The surface that this nanobody covers is a stretch of β-strands and neighbouring loops, where hydrophobic side chains lie among charged and polar ones. It belongs to the DUF1425 domain of a putative periplasmic lipoprotein from Campylobacter. All structures and outcomes here are computer predictions, and none has been measured.

Target sequence: MKKLAMFLICAMLFGCAGNSDIVLGDNGYNSNLVSLEAIDRDIVQGINHRFNDLGLLEFQVILKSNSEMDVAYKVIWLDESGFELRNSIDESYKVLRLNANRQISINKLAQDKRAKSFKIYLTTKGL

Starting nanobody: QVQLQESGGGLVQSGGSLRLSCAASRNIFRSAVVGWYRQAPGNQRELVASIYGGGDTDYVDSVKGRFTISRDIAENTVYLQMNSLNPEDTAVYYCKGLFDEDNGPKYYWGKGTQVTVSS

Residues are numbered sequentially along each chain, without an antibody numbering scheme. At the start, the binder's Val33, Leu47 and Tyr52 rest against the target's Leu54 or Leu56, while its Tyr37 and Lys96 engage the target's Asp53. The CDR3 loop lies along target residues Asn107 to Leu109. Each candidate changes the binder and is compared with the parent sequence, the best design so far.

We begin with Ser50 to Asp in CDR2, which greatly reduces predicted binding. The serine only grazes the target's Leu54, and with aspartate the complex cannot be modelled with confidence. A likely reason is the cost of stripping water from a charge beside a hydrophobic side chain.

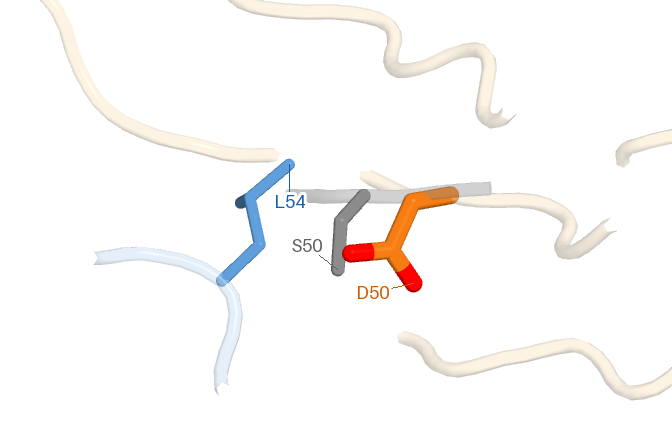
Ser50 to Asp near the target's Leu54, with the old side chain in gray, the new one in orange and target residues in blue. In every panel, a dashed line is a polar contact in that particular model; a bond that most other predictions lack is treated as absent in the text.

Combining Tyr52 to Ile, Asp58 to Asn and Tyr107 to Leu gives a large predicted loss. In the parent, Tyr52 hydrogen-bonds to the backbone of target Leu54 and lies against Leu56 and Lys113. Asp58 forms a salt bridge with that lysine, and Tyr107 hydrogen-bonds to target Glu58. The replacements remove both hydroxyls and the charge, and no reliable binding arrangement emerges, so we cannot apportion the loss.

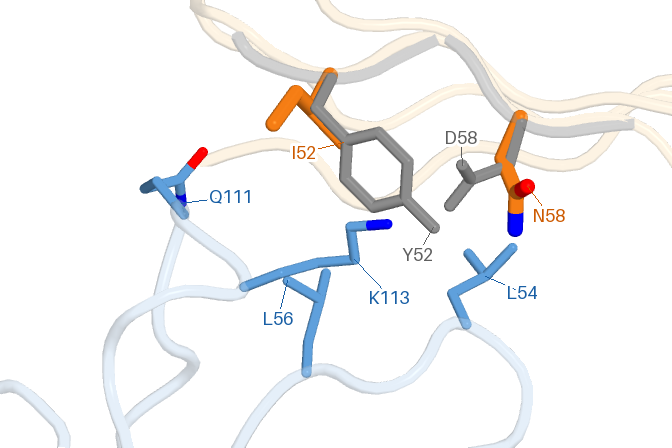
Tyr52 to Ile and Asp58 to Asn, overlaid on the parent's pose, with target Leu54, Leu56, Gln111 and Lys113.

With Ser31 to Tyr in CDR1, predicted binding is essentially unchanged. Serine brushes the target's Ile89 and Gln111, and tyrosine brushes Ser88 and Gln111. The ring seems to find room but nothing to settle against, and the parent stays.

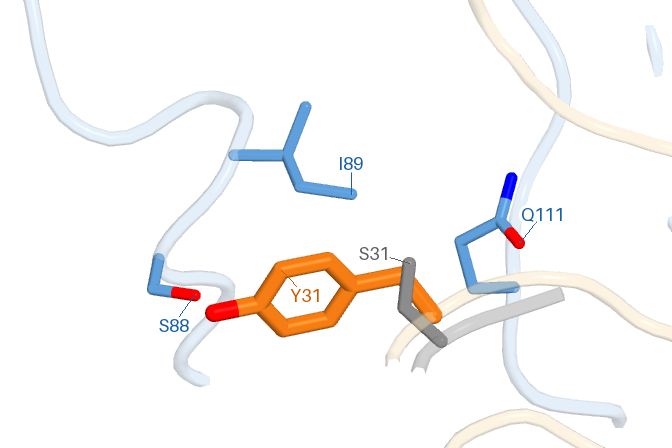
Ser31 to Tyr beside the target's Ser88, Ile89 and Gln111.

A candidate carrying Tyr52 to Phe, Asp100 to Phe and Tyr107 to Arg scores far below the parent. Asp100, in CDR3, forms a salt bridge with target Lys108 and a hydrogen bond to the backbone of Leu109, although it also sits near the like-charged Asp90. Phenylalanine can make neither bond. With both tyrosines altered as well and no trustworthy model of the complex, the cause remains open.

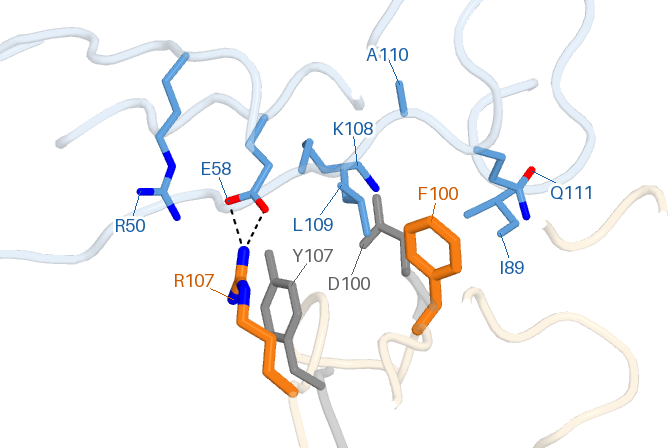
Asp100 to Phe and Tyr107 to Arg, with target residues including Arg50, Glu58, Lys108 and Leu109.

Tyr52 to Phe, now with Phe99 to Ile and Gly104 to His, reduces predicted binding. Phe52 keeps the ring contacts with target Leu56 and Lys113 but loses the hydrogen bond to Leu54. Ile99 gives up faint contacts, His104 stays marginal, and Asp100 no longer packs against target Lys108. The missing hydroxyl is a plausible cause, though it is not tested alone.

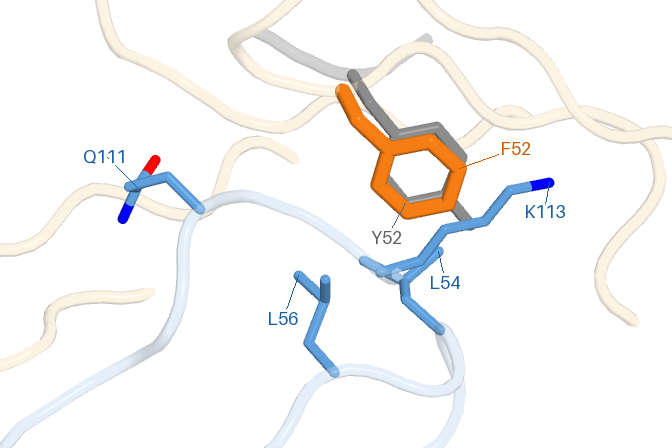
Tyr52 to Phe among the target's Leu54, Leu56, Gln111 and Lys113.

Gly53 to Ser, Phe99 to Leu and Pro105 to Val together improve predicted binding. Ser53 turns a glancing contact with target Gln111 into a hydrogen bond. Val105 covers target Asn107, Lys108 and Leu109 as proline did, while Leu99 makes no lasting contact. The binder's Tyr107 also gains a hydrogen bond to target Arg50. Valine suits an extended backbone and may help CDR3 lie along the strand, but the credit belongs to the group. All three changes enter the parent sequence.

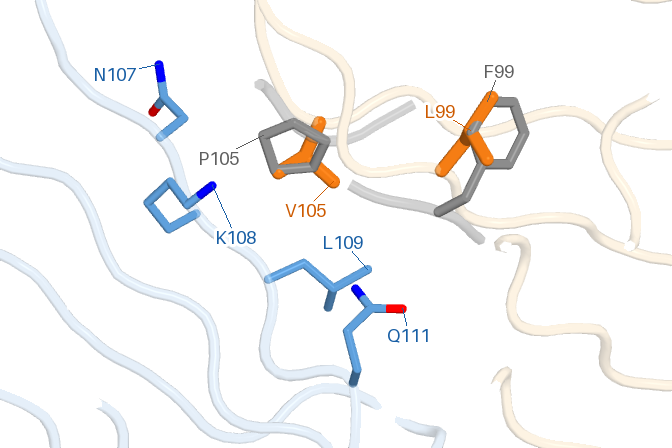
Pro105 to Val and Phe99 to Leu, with target Asn107, Lys108, Leu109 and Gln111.

Next come Ser53 to Asn, Asp58 to Tyr and Leu98 to Gly, which leave predicted binding about level. Asn53 engages target Gln111 through both side chain and backbone, and the binder's Val33, Tyr37 and Tyr52 pick up packing contacts. Against this, the salt bridge to target Lys113, the packing of Leu98 on target Leu54 and Leu109, and the bond to target Arg50 all go. Gains and losses may cancel, and the changes are not kept.

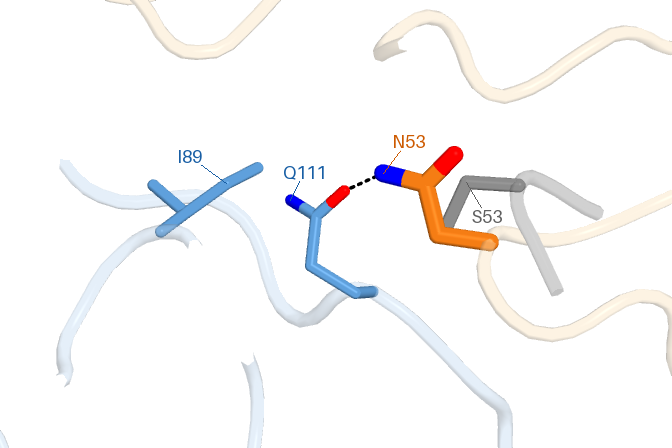
Ser53 to Asn beside the target's Ile89 and Gln111.

Ser50 to Gly, Val105 to Ile and Tyr107 to Gly bring a predicted loss. Gly50 remains at the fringe of target Leu54, and Ile105 keeps valine's contacts while also reaching target Glu58. Gly107, however, gives up the hydrogen bonds to target Arg50 and Glu58. Removing the tyrosine is the most evident explanation, although the added glycines could also loosen the binder.

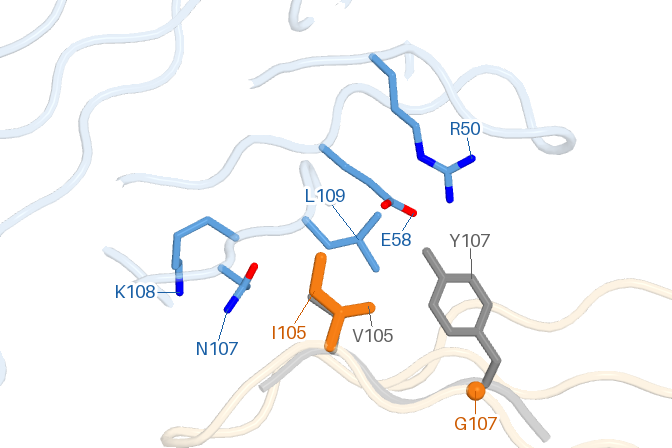
Val105 to Ile and Tyr107 to Gly, with target Arg50, Glu58 and Asn107 to Leu109.

The single change Gly104 to Ser scores above the parent. Either residue only skims target Asn107, but the neighbouring binder residue Asn103 now packs against target Ile106 and pairs its backbone with that of Asn107. A salt bridge from the binder's Asp102 to target Lys94 is lost. Serine is less flexible than glycine, so it may favor a loop shape that fits the strand. Ser104 is carried forward.

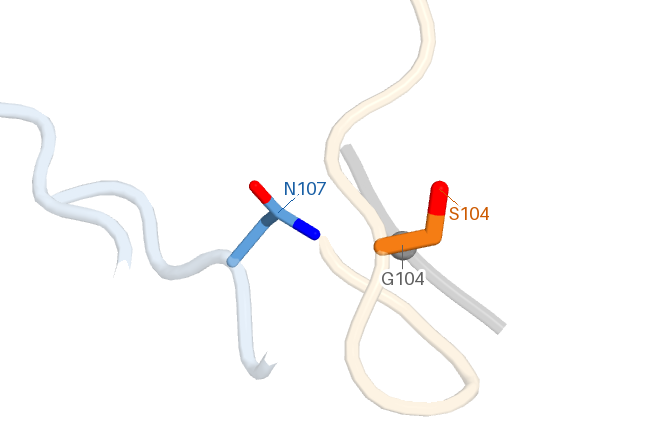
Gly104 to Ser next to the target's Asn107.

Leu98 to Ala, Leu99 to Trp and Ser104 to Gly sharply reduce predicted binding. Ala98 scarcely reaches target Leu54 and Leu109, and Trp99 makes only a faint contact with Leu109. Despite some new packing elsewhere, Asn103 comes away from target Ile106, Asp100 stops packing on target Leu109, and Tyr37 on target Asp53. Restoring glycine undoes a favorable change, and the other two changes may add to the loss.

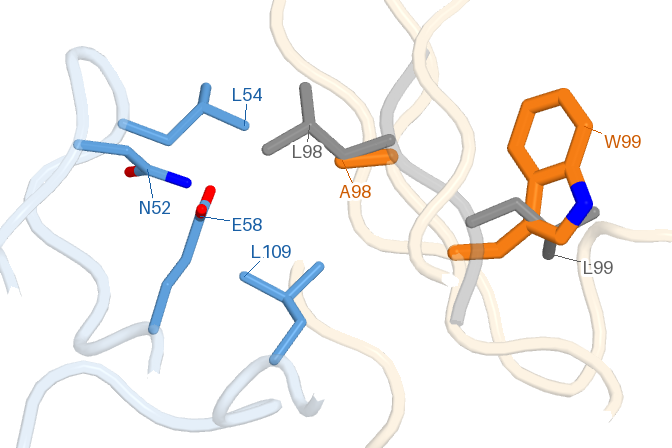
Leu98 to Ala and Leu99 to Trp, with target Asn52, Leu54, Glu58 and Leu109.

Asn103 to Ser makes no appreciable difference to predicted binding. Asparagine hydrogen-bonds to the backbone of target Ser105 and leans on Ile106, whereas serine hydrogen-bonds to target Tyr73 and Lys108. Both keep the backbone pairing with target Asn107. This looks like an even trade, and the parent keeps Asn103.

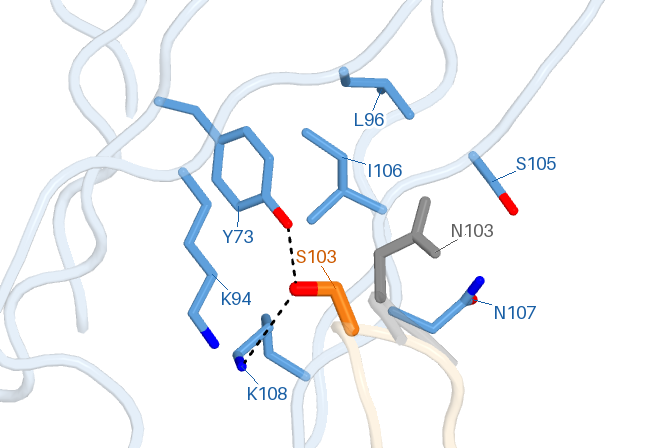
Asn103 to Ser, with target residues including Tyr73, Ile106, Asn107 and Lys108.

For Gly35 to Asn, Tyr52 to Arg and Asp100 to Glu, the predicted loss is large, and the binder's placement becomes uncertain. Asn35 adds polar bulk where glycine just meets target Leu54. Arg52 replaces the ring that lay on target Leu56 and Lys113 with a positive charge, and Glu100 lengthens the side chain paired with target Lys108. Any of these could be responsible.

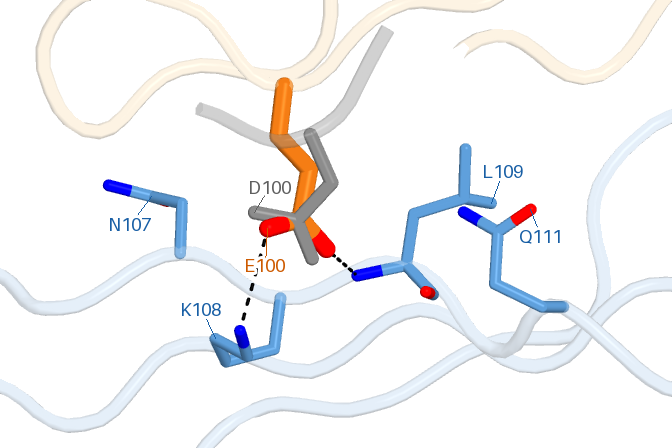
Asp100 to Glu near the target's Asn107, Lys108, Leu109 and Gln111.

Asn103 to Tyr scores about the same as the parent and is set aside. The ring spreads over target Tyr73, Leu96, Ile104 and Ile106, giving up the hydrogen bond to target Ser105 but preserving the backbone pairing with Asn107. Since three quite different side chains fare alike here, the backbone probably matters most.

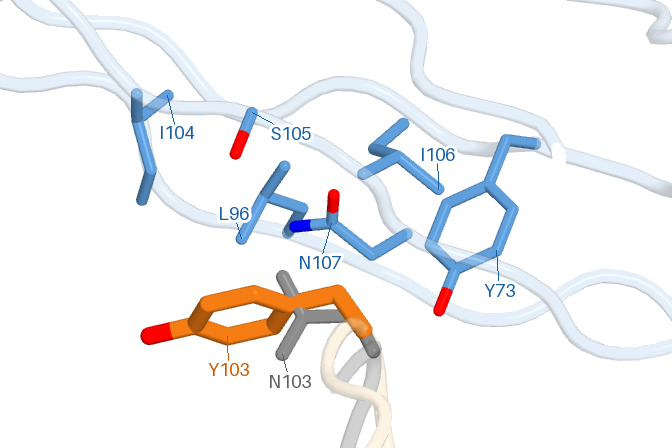
Asn103 to Tyr with target residues including Tyr73, Leu96, Ile104 and Ile106.

Asp100 to Met, on its own, greatly reduces predicted binding. Methionine still packs against target Lys108 and Leu109, but the salt bridge and the hydrogen bond to the backbone disappear. The binder's Asn103 and Val105 also rearrange their contacts, losing the backbone pairing with target Asn107. We can infer that aspartate anchors the loop, and that its polar bonds outweigh any repulsion from target Asp90.

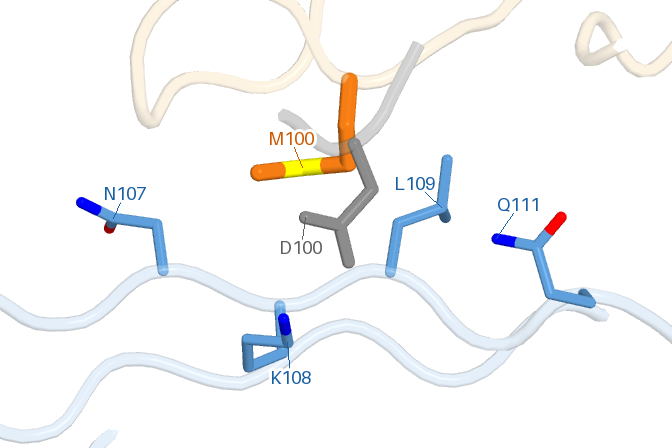
Asp100 to Met beside the target's Asn107, Lys108, Leu109 and Gln111.

Leu98 to Lys, Asp100 to Trp and Tyr107 to Arg produce a large predicted loss, with no dependable model of the complex. Lys98 puts a charge where leucine met target Leu54 and Leu109, and Arg107 replaces the tyrosine bonded to target Arg50 and Glu58. Trp100 removes the carboxylate, which may be enough by itself, judging from methionine.

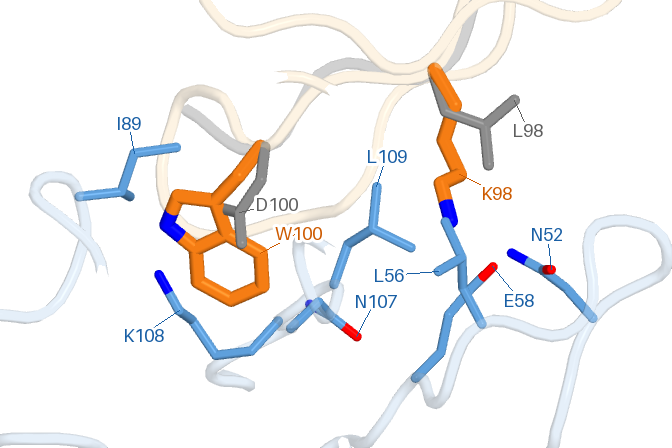
Asp100 to Trp and Leu98 to Lys, overlaid on the parent's pose, with target residues including Leu56, Lys108 and Leu109.

Asp58 to Asn leaves predicted binding much as it was, so the parent stands. The salt bridge with target Lys113 fades to a light touch. It therefore seems to contribute little, which points to the tyrosine changes as the likelier cause of the earlier loss involving Asn58. Salt bridges can differ greatly in worth within one interface.

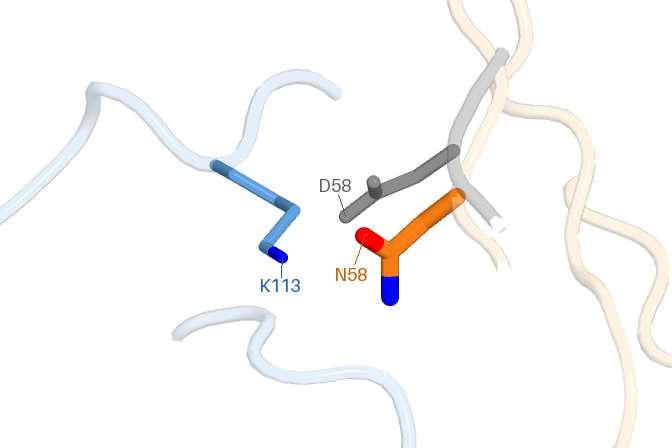
Asp58 to Asn beside the target's Lys113.

Ser31 to Phe, Leu98 to Ala and Asn103 to Ser yield a predicted gain, and all three are kept. Phe31 has no stable target contact, Ala98 only grazes target Leu54 and Leu109, and Ser103 again bonds to target Tyr73 and Lys108. Ser53 loses its earlier hydrogen bond with target Gln111, and Asp100 its packing on target Leu109. Meanwhile, in CDR1, Ala32 settles on target Leu109 and Gln111, and Val33 on target Leu54. A smaller residue at position 98 may let CDR1 approach, but no single change can claim the gain.

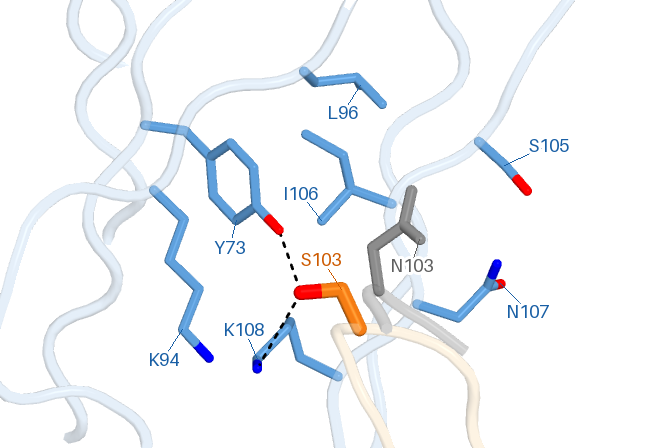
Asn103 to Ser, with target residues including Tyr73, Lys94, Asn107 and Lys108.

This candidate is the best overall. It has a confidently modelled interface, and its predicted binding is far above that of the starting nanobody. It carries Phe31, Ser53, Ala98, Leu99, Ser103, Ser104 and Val105.

Final sequence: QVQLQESGGGLVQSGGSLRLSCAASRNIFRFAVVGWYRQAPGNQRELVASIYSGGDTDYVDSVKGRFTISRDIAENTVYLQMNSLNPEDTAVYYCKGALDEDSSVKYYWGKGTQVTVSS

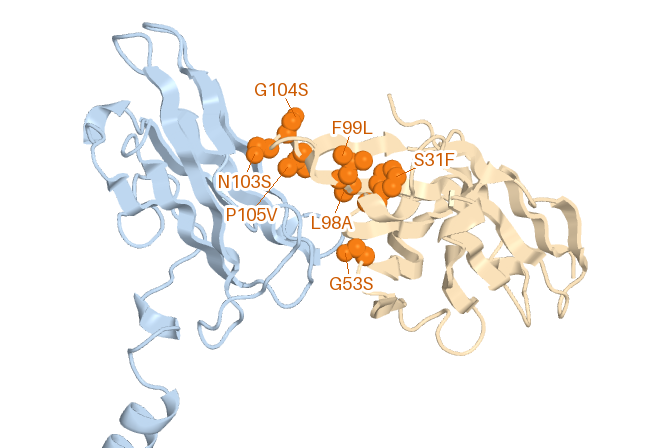
The final complex, with the target in pale blue, the binder in pale orange and side chains that differ from the start as orange spheres.

For this target, the predictions favor a CDR3 that pairs its backbone with target Asn107. The clearest side-chain needs are aspartate at binder position 100, bonding to target Lys108 and the Leu109 backbone, and serine rather than glycine at 104. Valine suits position 105, while 103 accepts asparagine, serine or tyrosine. Tyr52 and Tyr107 appear worth keeping for their hydrogen bonds to the target's Leu54 backbone and Glu58 respectively, although neither is changed in isolation.

The modelled interface also rests on the small hydrophobic Ala32 and Val33 covering the target's leucines, and on Tyr37 and Lys96 meeting target Asp53. A small polar residue at binder position 53 can reach target Gln111, position 98 can be small, and the charge at 58 is dispensable. The predictions argue against placing aspartate at binder position 50, beside target Leu54, and against trading the polar bonds of Asp100 for hydrophobic bulk.